# A minibinder at the surface of a tetratricopeptide repeat protein

The starting design was a 90-residue minibinder that laid its N-terminal loop and two helices against a tetratricopeptide repeat protein from unclassified Candidatus Omnitrophota.

Target sequence, possibly one domain of the protein: MTREETRDFEILFFERLVKENPNYIDALILLAEVYTKNGLYEKGLQIDKRLAKLKTEDPIVHYNLACSFALVGEKDEAIVALKKAIEFGYTDFEHLKQDQDFKALRDDPRFQSLLLGKLRKSPRRN

Starting binder: RVKNGGLSLQVLLEMAEDAIEEVRENPDLYEDDDDDDDDDLEELAEEVFRAAGYPPNVFEAFKAGFEELGPDGKKAYNLFQSRVIRELAQ

The predicted pose of the binder on its target:
């Protein structure tokens, strides 16, 4: 399949599933991933918002919501969602530092503050 | 972005895409087959999806996706169904 044909197959497949099953978590997760992979960031954000209402204390759901907010340029909301992800147990701060979805937030002091003291440090000398 | 589940549904989607690619890369190995065995295959595949716990319209979504691909879609649909029966029938 061409790249565009594969994109259309995947998007239409998940859109059908979600239309018929609005609360099907697995389909929503994968639809958000397919939208984001294909640069459809506003549509991905709408799905991630729905996931956050369905799985209110899932750290990964809030992390991915933060990613979607960042990709559409909603910096304040991205920081709020990221704080919730950390509050609910997100711990992979090495991935957070490297995640290109947060490219627009790299120089934001609030983003830098969330990374402070959470990354691997050099061993102390006694 | 972090992967957050949906693995079994993602595996099925990958199987569907692999079936399409296989049919297109091997046109002489896969003939369009319109005989009565297609109905028996579909009935078994539907049962296997139900027994695996998928919502009723997951199978229909795959079928619709293959139907939109034209002649290669029909061949790939038959191959996909055979592979799913093999993997999920327990």
């Amino acid at each position: 399949m061409t790249r565009e044909e594969t994109r259309d197959f995947e998007i239409l497949f998940f859109e059908r599933l979600v239309k018929e099953n609005p609360n099907y978590i697995d389909a929503l997760i994968l639809l958000a991933e397919v939208y984001t992979k294909n640069g459809l960031y506003e549509k991905g954000l709408q799905i991630d918002k729905r996931l956050a209402k369905l799985k209110t204390e899932d750290p990964i759901v809030h992390y991915n919501l933060a990613c979607s907010f960042a990709l559409v340029g909603e910096k304040d909301e991205a920081i709020v969602a990221l704080k919730k992800a950390i509050e609910f147990g997100y711990t992979d701060f090495e991935h957070l530092k490297q995640d290109q979805d947060f490219k627009a937030l790299r120089d934001d002091p609030r983003f830098q503050s969330l990374l402070l003291g959470k990354l691997r440090k050099s061993p102390r000398r006694n | 972005r972090v992967k957050n589940g949906g693995l079994s549904l993602q595996v099925l989607l990958e199987m569907a895409e692999d079936a399409i690619e296989e049919v297109r890369e091997n046109p002489d190995l896969y003939e369009d087959d319109d005989d009565d065995d297609d109905d028996d295959l579909e009935e078994l595949a539907e049962e296997v999806f139900r027994a695996a716990g998928y919502p009723p319209n997951v199978f229909e979504a795959f079928k619709a996706g293959f139907e939109e691909l034209g002649p290669d879609g029909k061949k790939a649909y038959n191959l996909f169904q055979s592979r799913v029966i093999r993997e999920l029938a327990q």

Nothing here was measured experimentally; the structures and binding outcomes are all predictions.

In the binder's opening loop, R1 formed a salt bridge with target D48 and hydrogen bonds with target S68, D99 and D101. Binder V2 lay against target I60, Y63 and H95, and binder K3 paired with target E33. Helix 1 ran along a hydrophobic target surface that included F9, F13, F14, L17 and L30. Helix 3 shared that surface and reached target R16 and N21.

Each variant carried one or more swaps in the binder and was compared with the parent, the best design up to that point.

## The helices over the aromatic surface

The predicted call for L9->A with E68->D was that binding went down. Binder L9 had nestled among target F13, F14, L17, Y24, A27 and L30, whereas alanine reached only target D26. Binder D68 kept the salt bridge to target R16. The lost hydrophobic packing was the likelier cause, though the swaps were not separated.

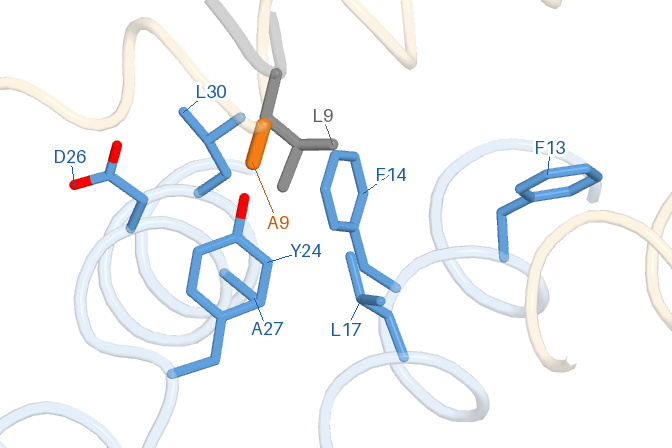
Binder L9->A near target F13, F14, L17, Y24 and L30, with the old side chain gray, the new one orange and target residues blue. Only one of the repeated predictions is pictured each time, with dashes for its possible hydrogen bonds; the description keeps to bonds found in a majority of the models.

Next came G65->T, which was predicted to reduce binding. Glycine in helix 3 had only grazed target F9 and R16, while threonine met target F9, L12 and F13. However, binder L9 lost contact with target F13, F14 and L17, suggesting that the local gain had unsettled helix 1. The starting design remained the parent.

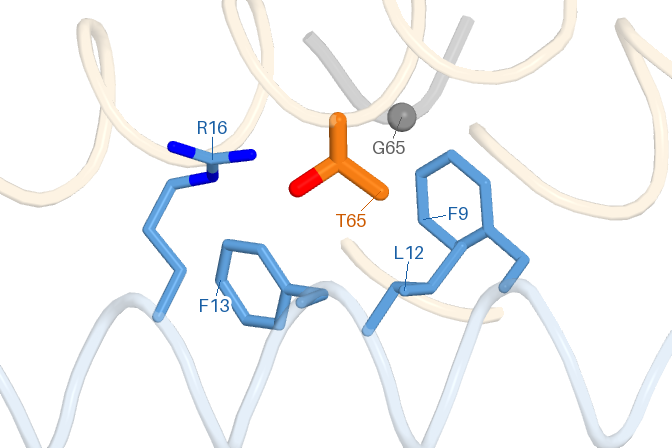
Binder G65->T with target F9, L12, F13 and R16.

For the E17->L variant, the modelled interface bound better. Binder E17 had rested against target M1, F9 and E10, putting two negative charges close together. Leucine kept those neighbours and added target T6. It probably helped by removing the repulsion and offering a nonpolar surface to the phenylalanine. This variant became the parent.

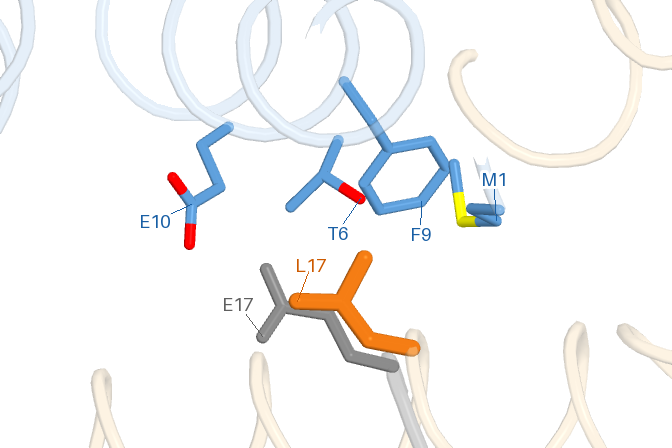
Binder E17->L with target M1, T6, F9 and E10.

The combination of G6->L and A64->D seemed to hurt predicted binding. Binder G6 had skimmed target D26 and L30, but leucine found no lasting partner. Binder D64 lay against target R16 as alanine had, without forming a salt bridge. Elsewhere, binder L7 gained packing and binder E21 lost a hydrogen bond to target M1. The contacts gave no clear cause, and both swaps were dropped.

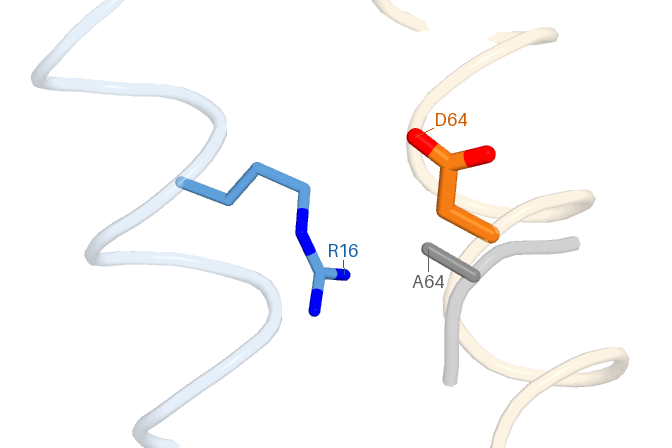
Binder A64->D beside target R16.

For E21->R with G65->T, the computed call was that binding went up. Binder R21 gave up the glutamate's hydrogen bond to the backbone of target M1. Binder T65 again met target F9, L12 and F13, this time at no cost to binder L9. Since threonine alone had hurt the starting design, its value apparently depended on context, perhaps binder R21, L17 or both. The two swaps were carried forward.

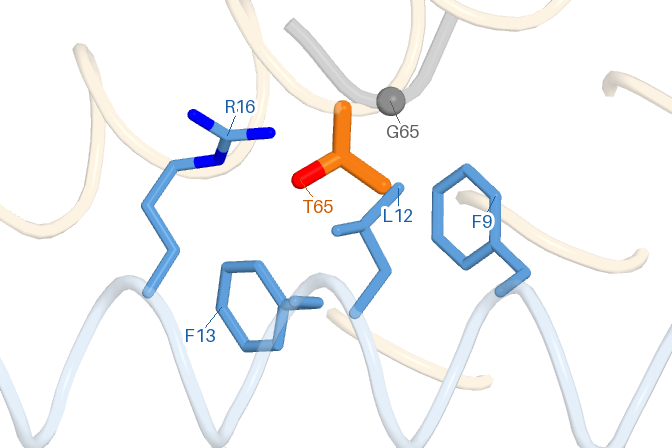
Binder G65->T among target F9, L12, F13 and R16.

## The opening loop and the start of helix 1

K3->S and N4->D came together and were predicted to do little to binding. The binder lost K3's salt bridge to target E33 and N4's packing against target I29 and I60, and both new residues merely brushed target E33. Those contacts may have mattered little, or a new one between binder L7 and target D26 may have compensated. The parent stayed.

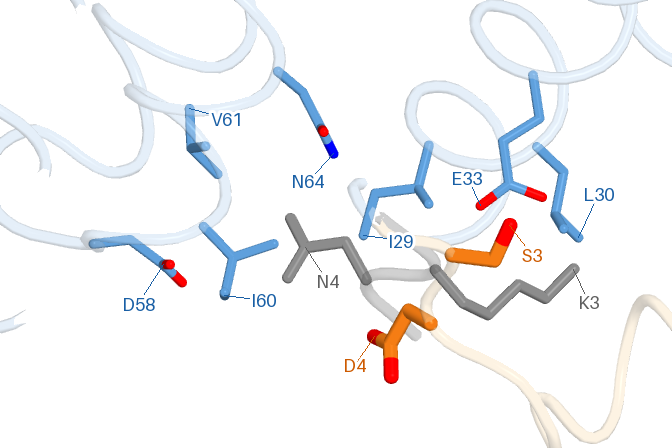
Binder K3->S and N4->D near target I29, E33 and I60.

With L9->W and Y54->L, the interface was predicted to bind far worse. Tryptophan kept most of leucine's partners but lost target A27, and binder position 54 lost its faint contact with target Y24. Binder Q10 also came off target L30. The bulky ring may have fitted poorly, although the loop swap could have shared the blame.

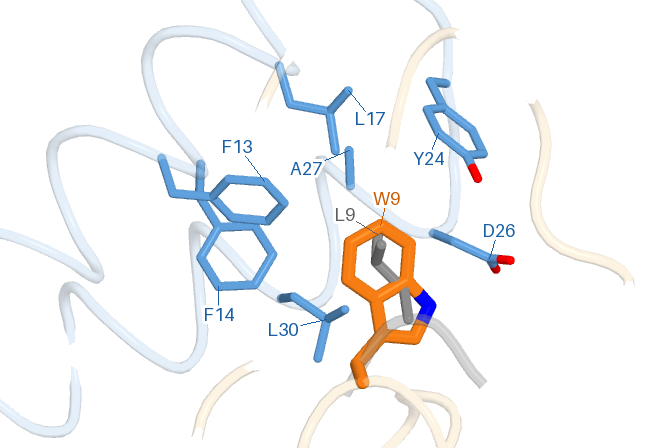
Binder L9->W with target F13, F14, L17, Y24, A27 and L30.

Pairing Q10->I with L13->F appeared to hurt in the prediction. Binder I10 still touched target L30, and the new phenylalanine added target F13 to leucine's partners, target F9, E10 and F14. Meanwhile, binder L9 lost target F13 and binder L17 lost target E10. The larger side chain may have gained contact at its neighbours' expense.

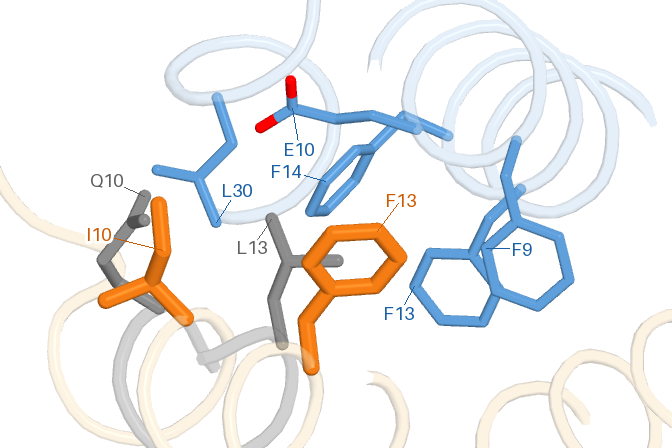
Binder Q10->I and L13->F with target F9, E10, F13, F14 and L30.

The call for G5->K with L13->I was that predicted binding stayed about flat. Binder G5 had scarcely reached target I29 and L30, and lysine made no stable contact. Isoleucine kept target F9 and F14 while trading target E10 for F13. A hydrophobic residue of the same size seemed acceptable here, but neither swap was kept.

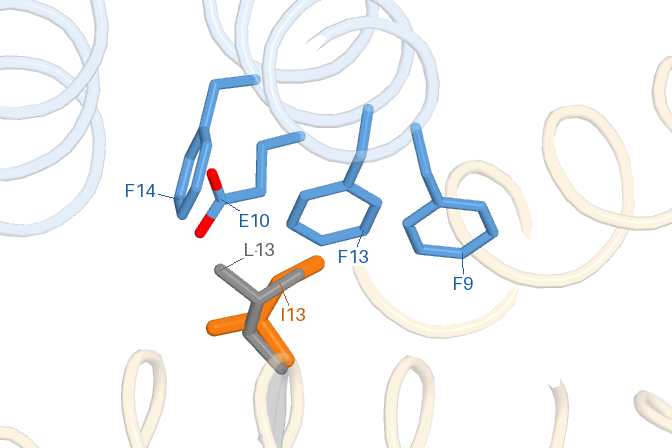
Binder L13->I with target F9, E10, F13 and F14.

## The middle of the helical face

The next variant carried Q10->D and A61->R, and the prediction was reduced binding. Binder D10 stayed against target L30. Arginine retained alanine's contacts with target F13, R16 and L17 and formed a salt bridge with target E20, but brought its positive charge close to target R16. Binder V58 and A64 also lost packing. Repulsion and crowding may have outweighed the new bridge, though the aspartate's part was unresolved.

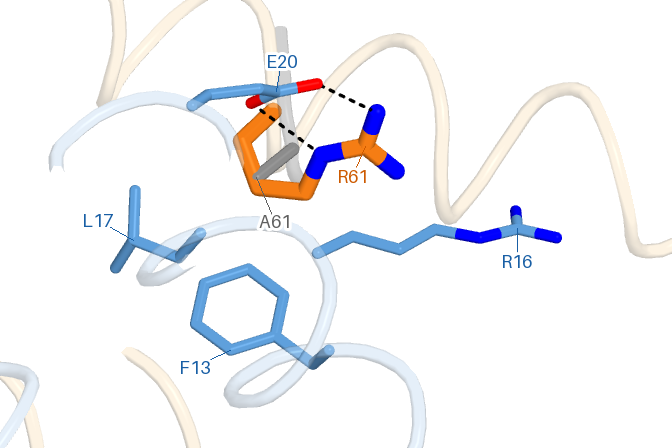
Binder A61->R with target F13, R16, L17 and E20.

For the L13->N variant, the computed interface bound worse. Asparagine made a hydrogen bond to target E10 and still touched target F14, but lost target F9. A polar amide must shed water to enter an interface, and the hydrogen bond probably did not repay that cost and the lost packing.

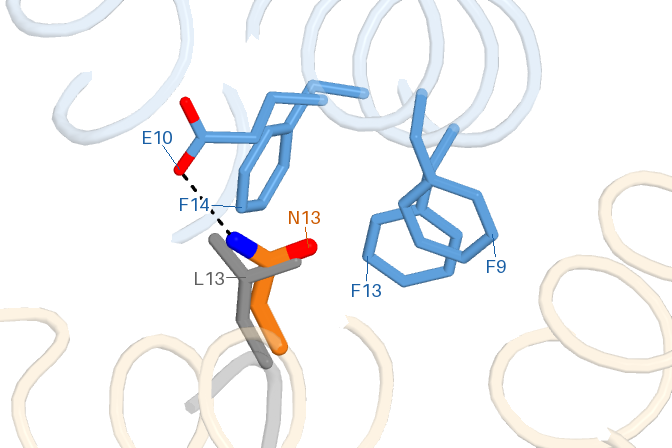
Binder L13->N with target F9, E10, F13 and F14.

Together, R21->N and V58->F seemed to hurt predicted binding badly. Asparagine replaced a glancing contact with a hydrogen bond to the backbone of target M1. Phenylalanine met target L17 and Y24, as valine had, while binder L9 lost target F13 and binder L17 lost target E10. Despite some gains elsewhere, extra bulk at position 58 may have shifted the helices. The parent was unchanged.

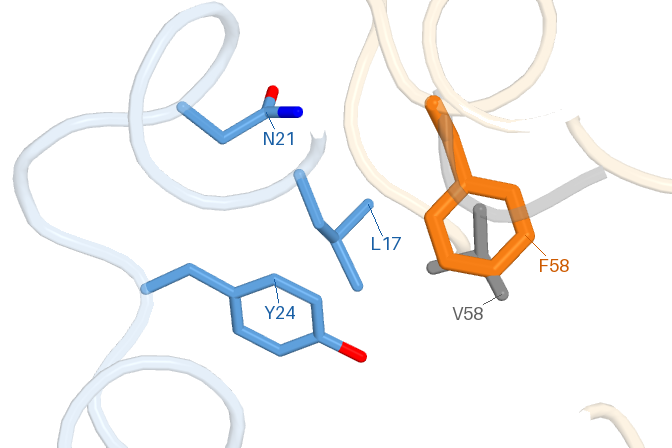
Binder V58->F with target L17, N21 and Y24.

## The polar margins

For K3->Y, the predicted call was essentially flat. Tyrosine gave up the salt bridge but lay against target E33 and K37. Binder N4 lost target I29, while binder L7 gained target D26. As with serine earlier, the result suggested that this salt bridge was dispensable. The parent kept its lysine.

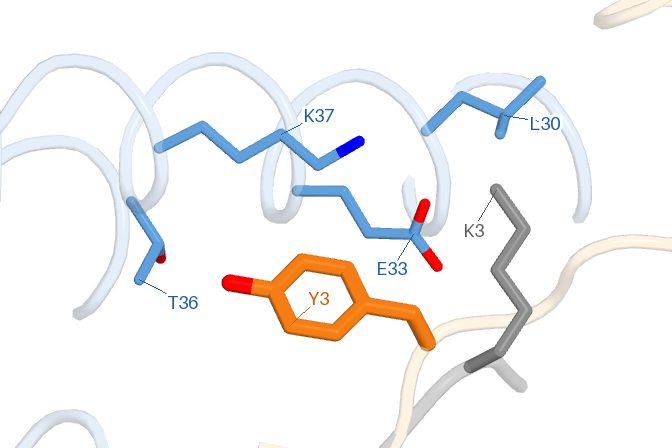
Binder K3->Y with target L30, E33, T36 and K37.

N57->A and E68->D followed, and were predicted to enhance binding. Alanine surrendered the hydrogen bond to target N21 and only skirted target L17, E20 and N21. The shorter acid at binder position 68 kept both the contact with target L12 and the salt bridge to target R16, while the backbone of binder A64 gained a hydrogen bond to that arginine. Helix 3 may have settled more snugly. Neither swap was tested alone, and both passed into the new parent.

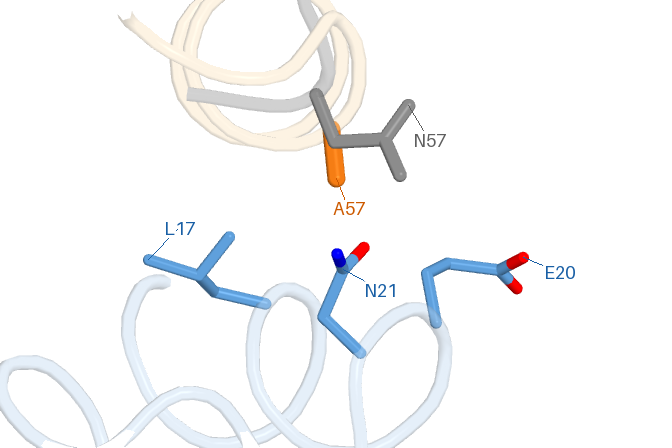
Binder N57->A with target L17, E20 and N21.

## Helix 3 and the loop before it

With P55->A and F62->P, the modelled interface bound far worse. Binder P55 had rested on target Y24, which alanine hardly reached. Binder P62 still touched target F13, but binder L9 lost target F13 and F14, and binder Q10 lost target L30. Proline lacks the backbone hydrogen that a helix uses for hydrogen bonding, so distortion of helix 3 was a plausible contributor.

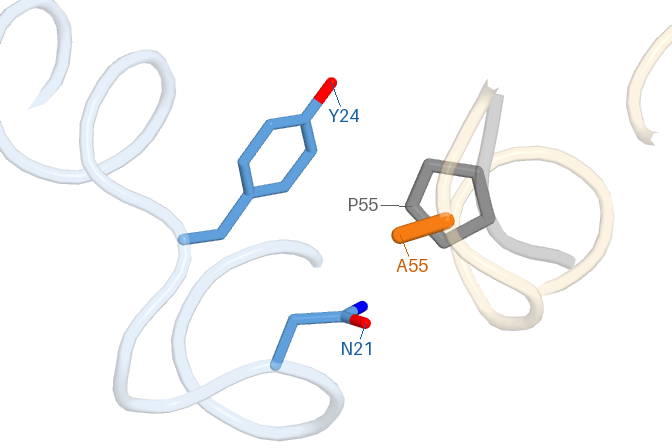
Binder P55->A with target N21 and Y24.

The A61->Q and T65->I pair appeared to hurt greatly in the prediction. Glutamine added target R16 to alanine's contacts with target F13 and L17. Isoleucine kept target F9, L12 and F13 but, having no hydroxyl, lost threonine's hydrogen bond to target R16. Binder L9 and A16 also lost packing. Crowding at position 61, the missing bond or both could have been responsible, and neither swap was kept.

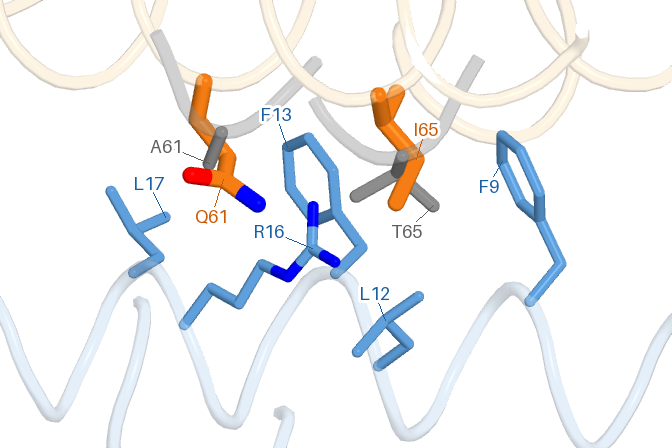
Binder A61->Q and T65->I with target F9, L12, F13, R16 and L17.

## The whole interface

The best design carried E17->L, E21->R, N57->A, G65->T and E68->D. It was predicted to bind far better than the start, and its interface was modelled with confidence.

Final binder: RVKNGGLSLQVLLEMALDAIREVRENPDLYEDDDDDDDDDLEELAEEVFRAAGYPPAVFEAFKATFEDLGPDGKKAYNLFQSRVIRELAQ

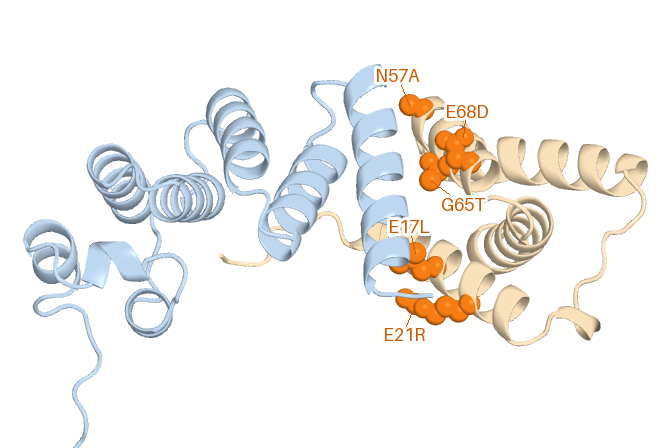
The final complex, with the target pale blue, the binder pale orange and side chains that differ from the start as orange spheres.

The predictions favored medium-sized aliphatic side chains along binder helix 1, facing the target's F9, F13 and F14. That meant leucine at 9, leucine or isoleucine at 13, and leucine rather than an acid at 17, next to target E10. On binder helix 3, they favored compact residues: A57, V58 and A61, with A64, T65 and D68 gathered around target R16. Most of this evidence came from paired swaps, and T65 was favored only in combination. In the binder's opening loop, R1 and V2 made extensive contacts but were never varied, while positions 3 to 5 tolerated change.

The predictions argued against shrinking binder position 9, adding bulk at 9, 13, 58 or 61, putting a polar residue at 13, placing positive charge beside target R16, and introducing proline within helix 3. They favored designs that kept binder L9 seated in its hydrophobic pocket over those that gained contacts elsewhere while loosening it.